Designing a minibinder against a Nocardia HicB family protein

The target is a HicB family toxin-antitoxin protein from Nocardia.

Target sequence: MSKPIAYEVHANRVGRWWEITIPDVYGDDPCGQARHLTDVGYEARTIIAAKLDVPLSQVETTLIVDDFGDAHDVQPRTERIAVLRAEVDRLSNELKAEQVALVKELRRENVPDVDVATLLGVARQRIGQLAE

Starting binder sequence: DLLDRLREFFAVSREVAKRNKRIKVYRASLAIHLDAAAKTSDEAIRRRLESSMRELLDFAAEILAEEAQ

Co-folded model of the target and the binder:
């Protein structure tokens, strides 16, 4: 089987639908439409597979959302949001790991949970959850 | 059925497409889907293309209704 070929698929907002353009296969003219972005990939893969006469499974797409109306830099802004969300998740996991480690160490030194909570700046019942 | 809807749409929309860019785009997209459906040997792909054409016809009907208001 041939390796999948990834095609750039542009989604442009027109009215209440997403206009699809696939430059490498259909040129710059619109070639499809979808109501929701989650449908753009499926629609694009279908018309690419039909044109090239290959199985749908051999077609991969990369979605690029073009700017529309007053919305500018939509794609890079969504990419930045994704990066920021990943960093928040990483920091949240790191904080929890530090809290768990310190709770366990302080308990081994017979520090009462009320004082552990004060040191961590959390409610006392949270200490039990962290030690579980 | 789908072929009857397509024939009706192309007939009704021919003059509207001269003054409405969105209808012109829908006509072009339906033509691409119809050509792809005729060329494919994969029945599953053909059925998916037909489903897409039905959805676009529903969207186009909404646009034509807006033009009439």
């Amino acid at each position: 089987m041939s390796k999948p070929i990834a095609y750039e698929v542009h989604a442009n907002r027109v009215g209440r639908w997403w206009e699809i353009t696939i430059p490498d296969v259909y040129g710059d003219d619109p070639c499809g439409q979808a109501r929701h972005l989650t449908d753009v990939g499926y629609e694009a893969r279908t018309i690419i597979a039909a044109k090239l006469d290959v199985p749908l499974s051999q077609v991969e797409t990369t979605l690029i959302v073009d700017d529309f109306g007053d919305a500018h830099d939509v794609q890079p802004r969504t990419e930045r949001i994704a990066v920021l969300r990943a960093e928040v998740d990483r920091l949240s996991n790191e904080l929890k790991a530090e809290q768990v480690a310190l709770v366990k160490e302080l308990r081994r030194e017979n520090v009462p949970d009320v004082d552990v909570a004060t040191l961590l700046g959390v409610a006392r019942q949270r200490i039990g959850q962290l030690a579980e | 059925d789908l072929l009857d809807r397509l024939r009706e749409f192309f007939a009704v929309s021919r003059e509207v497409a001269k003054r409405n860019k969105r209808i012109k785009v829908y006509r072009a997209s339906l033509a691409i889907h119809l050509d792809a459906a005729a060329k494919t040997s994969d029945e599953a792909i053909r059925r998916r293309l037909e489903s897409s054409m039905r959805e676009l016809l529903d969207f186009a009907a909404e646009i034509l209704a807006e033009e009439a208001q």

Every structure and outcome here is a computed prediction, and none has been measured.

1. What happens with a swap of A to H at position 28, in the binder's second helix? Predicted binding is essentially unchanged. The binder's A28 has no steady contact with the target, and H28 only grazes the target's loop residues D29 and P30, which may be too little to matter. The starting design remains the running best.

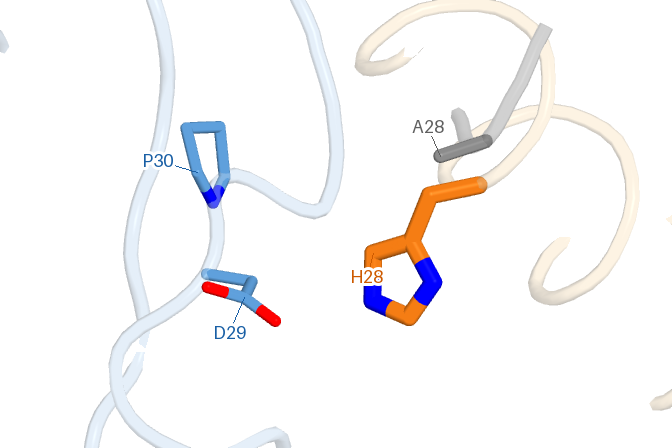
A to H at position 28, with the old side chain in gray, the new one in orange and target residues D29 and P30 in blue. Each close-up shows one of several predicted models, with close polar atoms joined by dashes; a bond that most other predictions lack is treated as absent in the text.

2. How does H to R at position 33, further along that helix, fare? By the model, this design is about as likely to bind as before. The binder's H33 hydrogen-bonds to target E43 and rests against E43 and I47. Arginine forms a salt bridge with target E43 and hydrogen-bonds to Q33 and the backbone of C31, but it leaves I47, and binder I32 loses its packing on target C31. The polar gains may simply offset the lost packing. The swap is not kept.

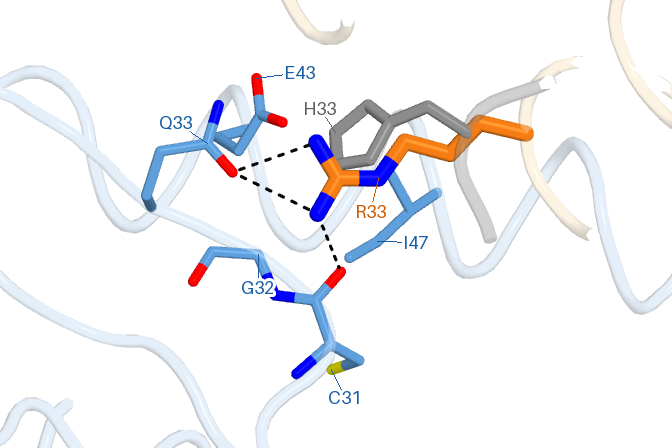
H to R at position 33, with target residues C31, G32, Q33, E43 and I47.

3. What about R to A at position 48 with F to Y at position 59, both in the third helix? The modelled interface holds roughly level. Binder R48 lies against target Y42, which the small alanine scarcely reaches. Binder Y59 meets target R16 and W17, where F59 has no steady partner. A loss and a gain could be cancelling, or neither swap may matter much. Neither is carried forward.

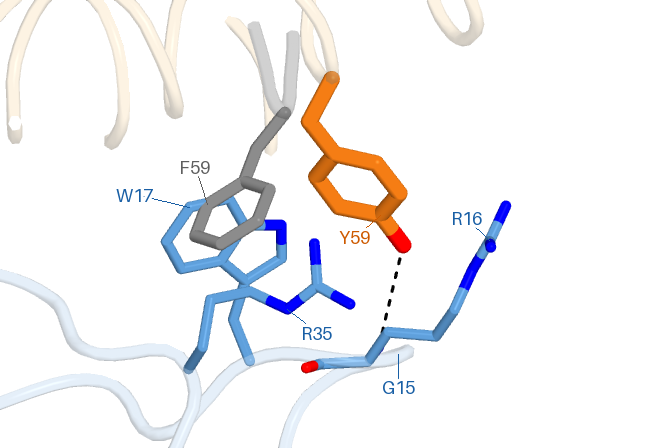
F to Y at position 59, with target residues G15, R16, W17 and R35.

4. What follows from V to L at position 25, S to L at position 29 and I to F at position 45? This design is a poorer predicted binder. In the running best, binder V25 sits against target P30, binder S29 skims the target strand from C31 to Q33, and binder I45 touches target A50. The model cannot place the variant reliably, so its contacts are unknown. Each swap adds bulk, which makes crowding plausible, but no single one can be blamed. The starting design stays.

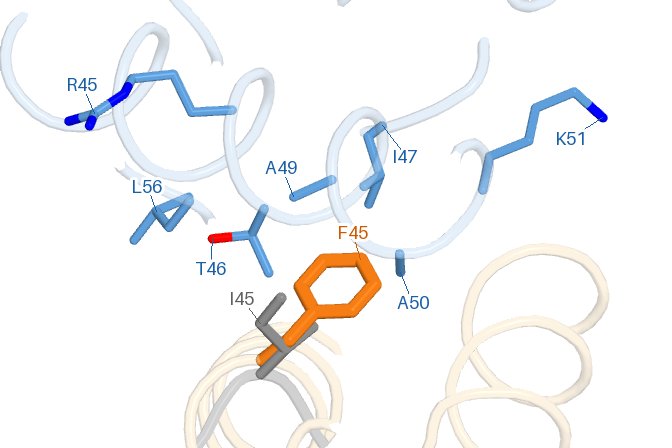
I to F at position 45, overlaid on the earlier design's pose, with target residues including T46, A49, A50 and L56.

5. How does R to Y at position 22 combine with A to H at position 28? The result is a large predicted gain. Binder Y22 lies against target V14, as R22 does, and binder H28 again only brushes target D29 and P30. Further away, binder R48 gains a hydrogen bond to target T46 and packing on target L56, while binder F59 reaches target A34. Since H28 alone makes little difference, the tyrosine appears responsible, possibly with its help. An aromatic ring may suit the nonpolar valine and settle the whole binder. This design becomes the running best.

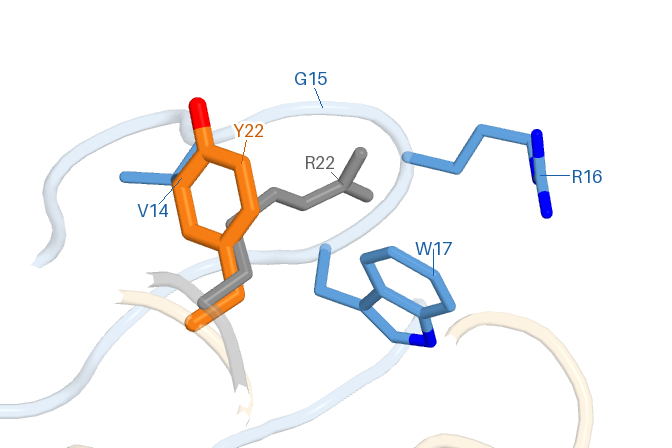
R to Y at position 22, with target residues V14, G15, R16 and W17.

6. What is the effect of S to M at position 29, I to T at position 45 and F to I at position 59? Predicted binding is reduced. Binder S29 hydrogen-bonds to target Q33 and the backbone of G32, whereas methionine only packs along P30 to Q33. Binder I45 covers target A49, A50 and L56, of which threonine keeps just A50. Binder F59 spans target W17, Q33, A34 and R35, and isoleucine keeps just W17. Binder E62 also loses salt bridges to target R16 and R35. New contacts elsewhere, including a hydrogen bond from binder S41 to target D53, apparently fail to compensate, and the swaps are dropped.

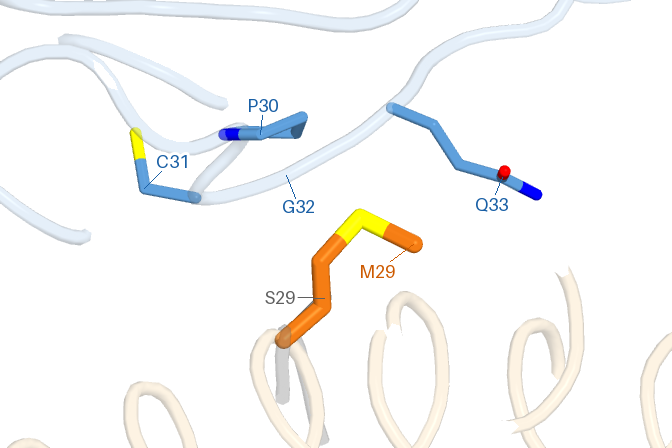
S to M at position 29, with target residues P30, C31, G32 and Q33.

7. Where do R to V at position 48, L to N at position 56 and F to L at position 59 lead? The modelled interface deteriorates sharply. In the running best, binder R48 hydrogen-bonds to target Y42 and T46, binder L56 leans on target Q33, and binder F59 covers the patch around target W17. The variant has no dependable placement. Shorter or more polar side chains probably loosen the third helix's hold, though their separate effects are unknown. The running best stands.

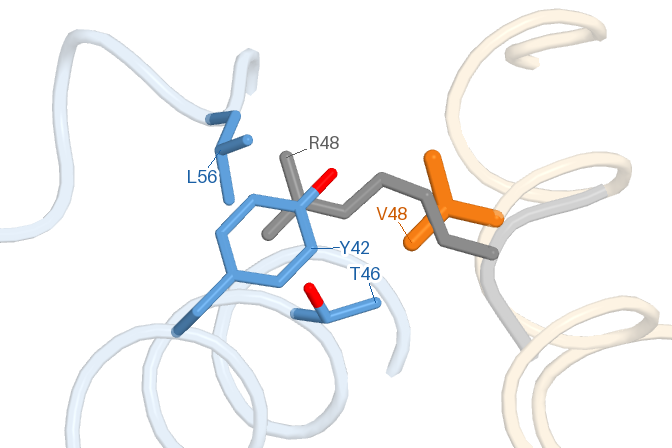
R to V at position 48, with target residues Y42, T46 and L56.

8. What does L to E at position 3, in the first helix, do? Predicted binding is improved. Neither side chain makes steady contact with the target. Elsewhere, binder H33 loses its hydrogen bond and packing with target E43, and binder E55 comes close to that same negatively charged residue. These contacts do not explain the gain. E3 joins Y22 and H28 in the new running best.

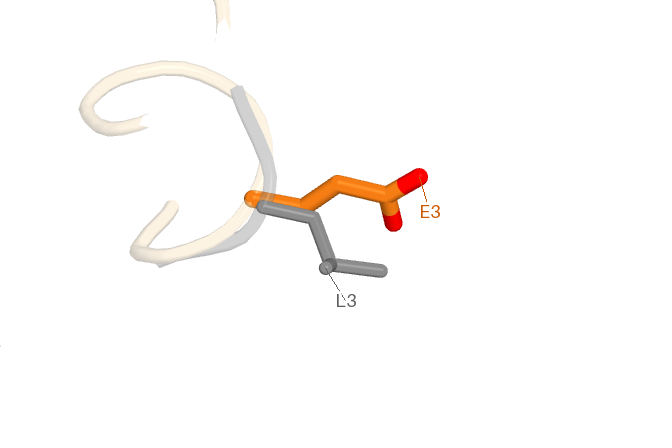
L to E at position 3, with no target residue near enough to be drawn.

9. What comes of Y to R at position 22, which restores the starting residue? The design is far less likely to bind, by the model. Binder Y22 rests on target V14, while arginine here hardly reaches it. Binder R48 also loses its hydrogen bonds to target Y42 and T46. This isolated swap suggests that, with these neighbours, the ring helps seat distant parts of the interface. Y22 stays in the running best.

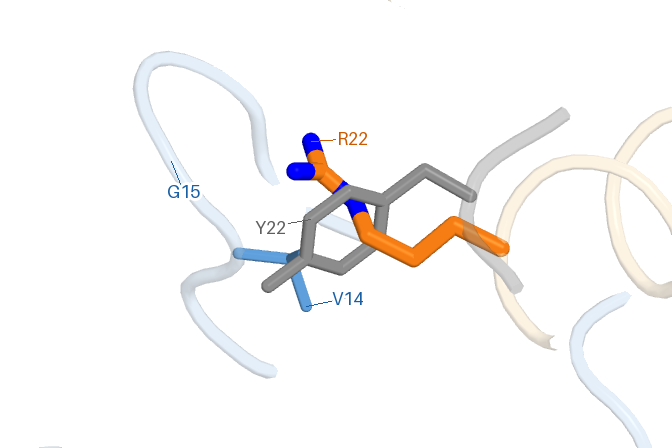
Y to R at position 22, with target residues V14 and G15.

10. How does the second helix take V to F at position 25? There is a large predicted loss. Binder F25 keeps the valine's contact with target P30 and adds E19. However, packing is lost between binder Y26 and target Q33, binder H33 and target I47, and binder I45 and target L56. In this setting, the larger ring may shift the binder away from its other contacts. The swap is set aside.

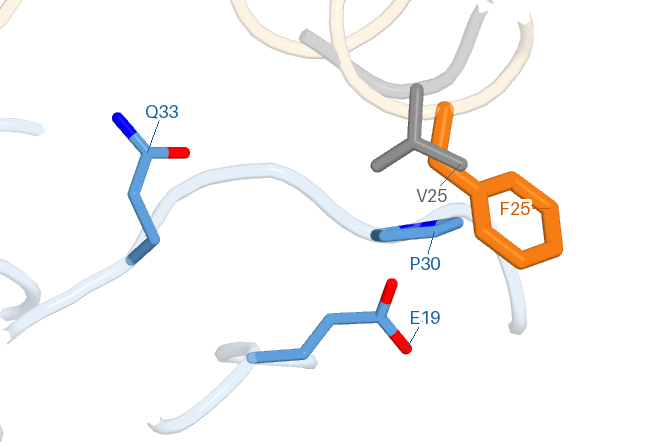
V to F at position 25, with target residues E19, P30 and Q33.

11. What about H to Y at position 33, S to Y at position 52 and E to N at position 55? Predicted binding is greatly reduced. Beforehand, binder H33 touches target I47, binder S52 hydrogen-bonds to target E43, and binder E55 sits near that acid. Afterwards, the model finds no trustworthy arrangement. Asparagine would remove a charge repulsion, but the tyrosines may be too bulky beside the target's helix. None of the swaps is kept.

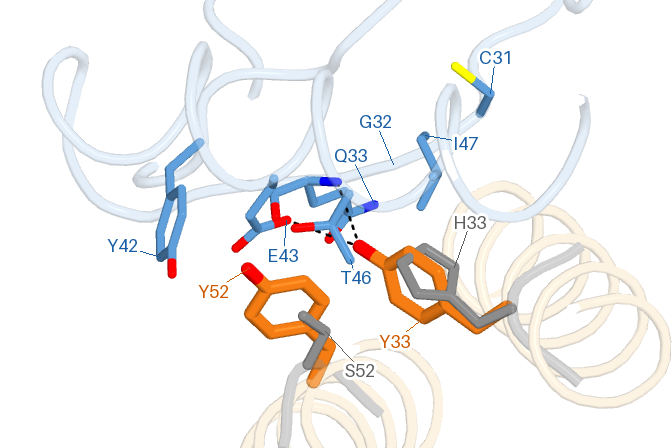
H to Y at position 33 and S to Y at position 52, with target residues including Q33, Y42, E43, T46 and I47.

12. How do H to R at position 33, I to E at position 45 and R to E at position 48 fare together? They give a much poorer predicted binder, whose position on the target is uncertain. R33 is tolerated in the starting design, so suspicion falls on the glutamates. One puts a charge where binder I45 meets the nonpolar target residues A49, A50 and L56. The other replaces the arginine that hydrogen-bonds to target Y42 and T46, with acidic E43 nearby. The running best is retained.

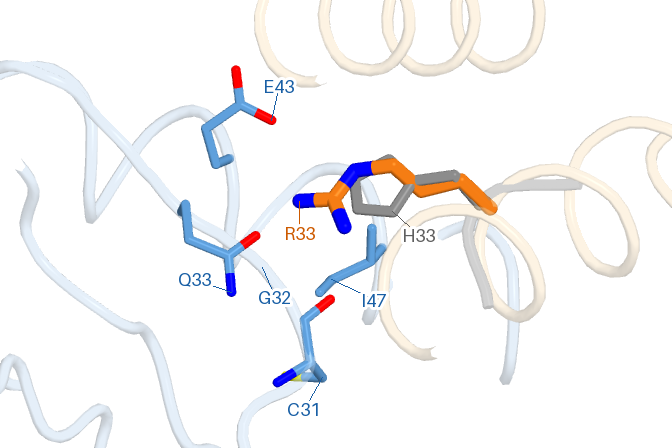
H to R at position 33, overlaid on the earlier design's pose, with target residues C31, G32, Q33, E43 and I47.

13. What results from F to I at position 59 and E to K at position 62, late in the third helix? The predicted loss is large. Isoleucine again keeps only target W17 from the patch that binder F59 covers. Binder E62 lies against target W17 and forms a salt bridge with R35, whereas lysine finds no lasting partner. Reduced packing and a reversed charge near the target's arginine could both contribute. Both swaps are discarded.

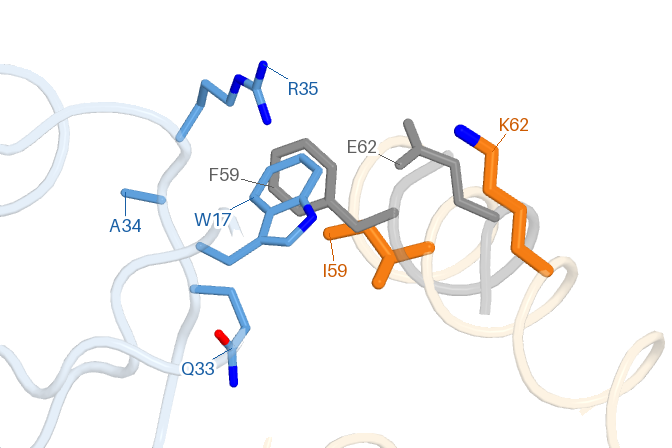
F to I at position 59 and E to K at position 62, with target residues W17, Q33, A34 and R35.

14. What happens when Y to R at position 22, V to F at position 25 and S to A at position 29 come together? The modelled interface improves, although the first two swaps each do badly alone. Binder R22 now touches target V14, forms a salt bridge with E19 and hydrogen-bonds to Q33. Binder F25 spreads over target E19, P30, G32 and Q33. Binder A29 gives up the serine's hydrogen bonds and only skims target C31 and G32. These positions lie on successive helical turns, so the smaller alanine may let the ring and the arginine settle against the target's strands, though no design isolates its role. All three swaps enter the running best.

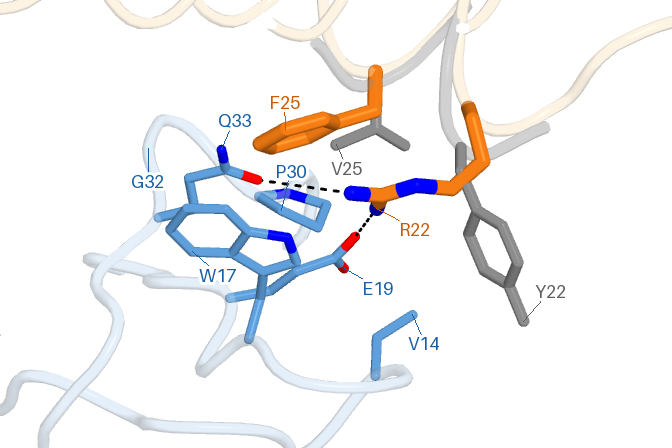
V to F at position 25 and Y to R at position 22, with target residues V14, W17, E19, P30, G32 and Q33.

15. What do R to K at position 22 and I to L at position 45 change? Predicted binding stays about the same. Lysine holds none of the arginine's contacts steadily. Binder L45 keeps target A50 and L56 and adds A49, while binder A36 gains packing on target A50. Extra nonpolar contact may balance the loss, or the arginine's contacts may count for less than they appear to. The swaps are not adopted.

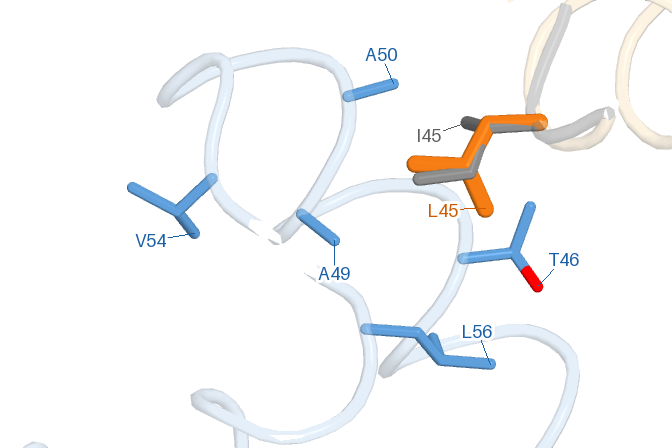
I to L at position 45, with target residues T46, A49, A50, V54 and L56.

16. How does a design with Y to N at position 26, A to W at position 36 and R to Y at position 48 fare? By the model, it is much less likely to bind. In the running best, binder Y26 packs against and hydrogen-bonds to target Q33, and binder R48 rests on target Y42. Binder A36 lightly touches the target's Y26, I47, A50 and K51. The variant cannot be positioned with confidence. Tryptophan may overfill the alanine's space, and the other swaps may remove useful contacts. The running best is unchanged.

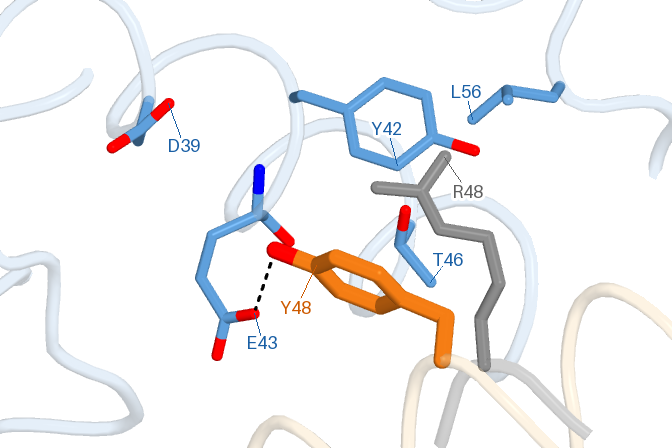
R to Y at position 48, with target residues D39, Y42, E43, T46 and L56.

Design 14 is the best overall, a far better predicted binder than the start, with a confidently modelled interface. It differs from the start by E3, F25, H28 and A29.

Final binder sequence: DLEDRLREFFAVSREVAKRNKRIKFYRHALAIHLDAAAKTSDEAIRRRLESSMRELLDFAAEILAEEAQ

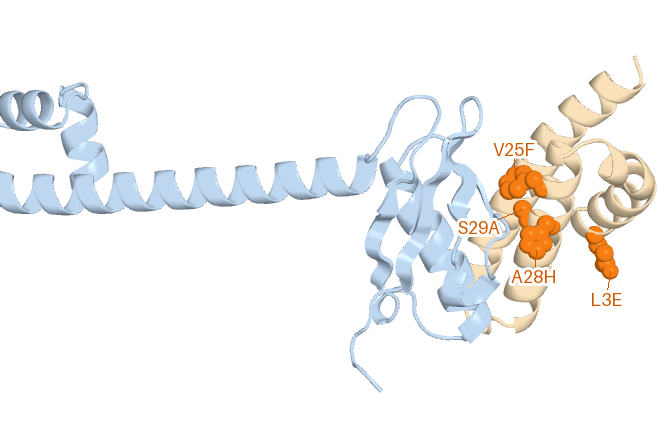
The whole final complex, with the target in pale blue, the binder in pale orange and the side chains that differ from the start as orange spheres.

Against the target's strands and the loop at P30, the predictions favor treating binder positions 22, 25 and 29 as a set. Y22 suits V25 and S29, while R22 with F25 and A29 does better still. Binder Y26 and L56 add contact with target Q33, and binder I32 lies against target Y26 and C31. Near target W17, an aromatic residue at binder position 59 appears preferable. Glutamate is favored over leucine at binder position 3, for no evident structural reason.

Along the target's helical surface, the predictions favor an aliphatic I or L at binder position 45 against target A50 and L56. The best design also keeps binder L49 on target T46 and I47, binder R48 on target Y42, and a small hydrogen-bonding S52 beside target E43. The clearest thing to avoid is introducing R22 or F25 alone into the Y22, V25 and S29 set. Combined swaps also argue, less certainly, against large aromatics at binder positions 33, 36 and 52, acids at 45 and 48, a smaller side chain at 59 and a positive charge at 62.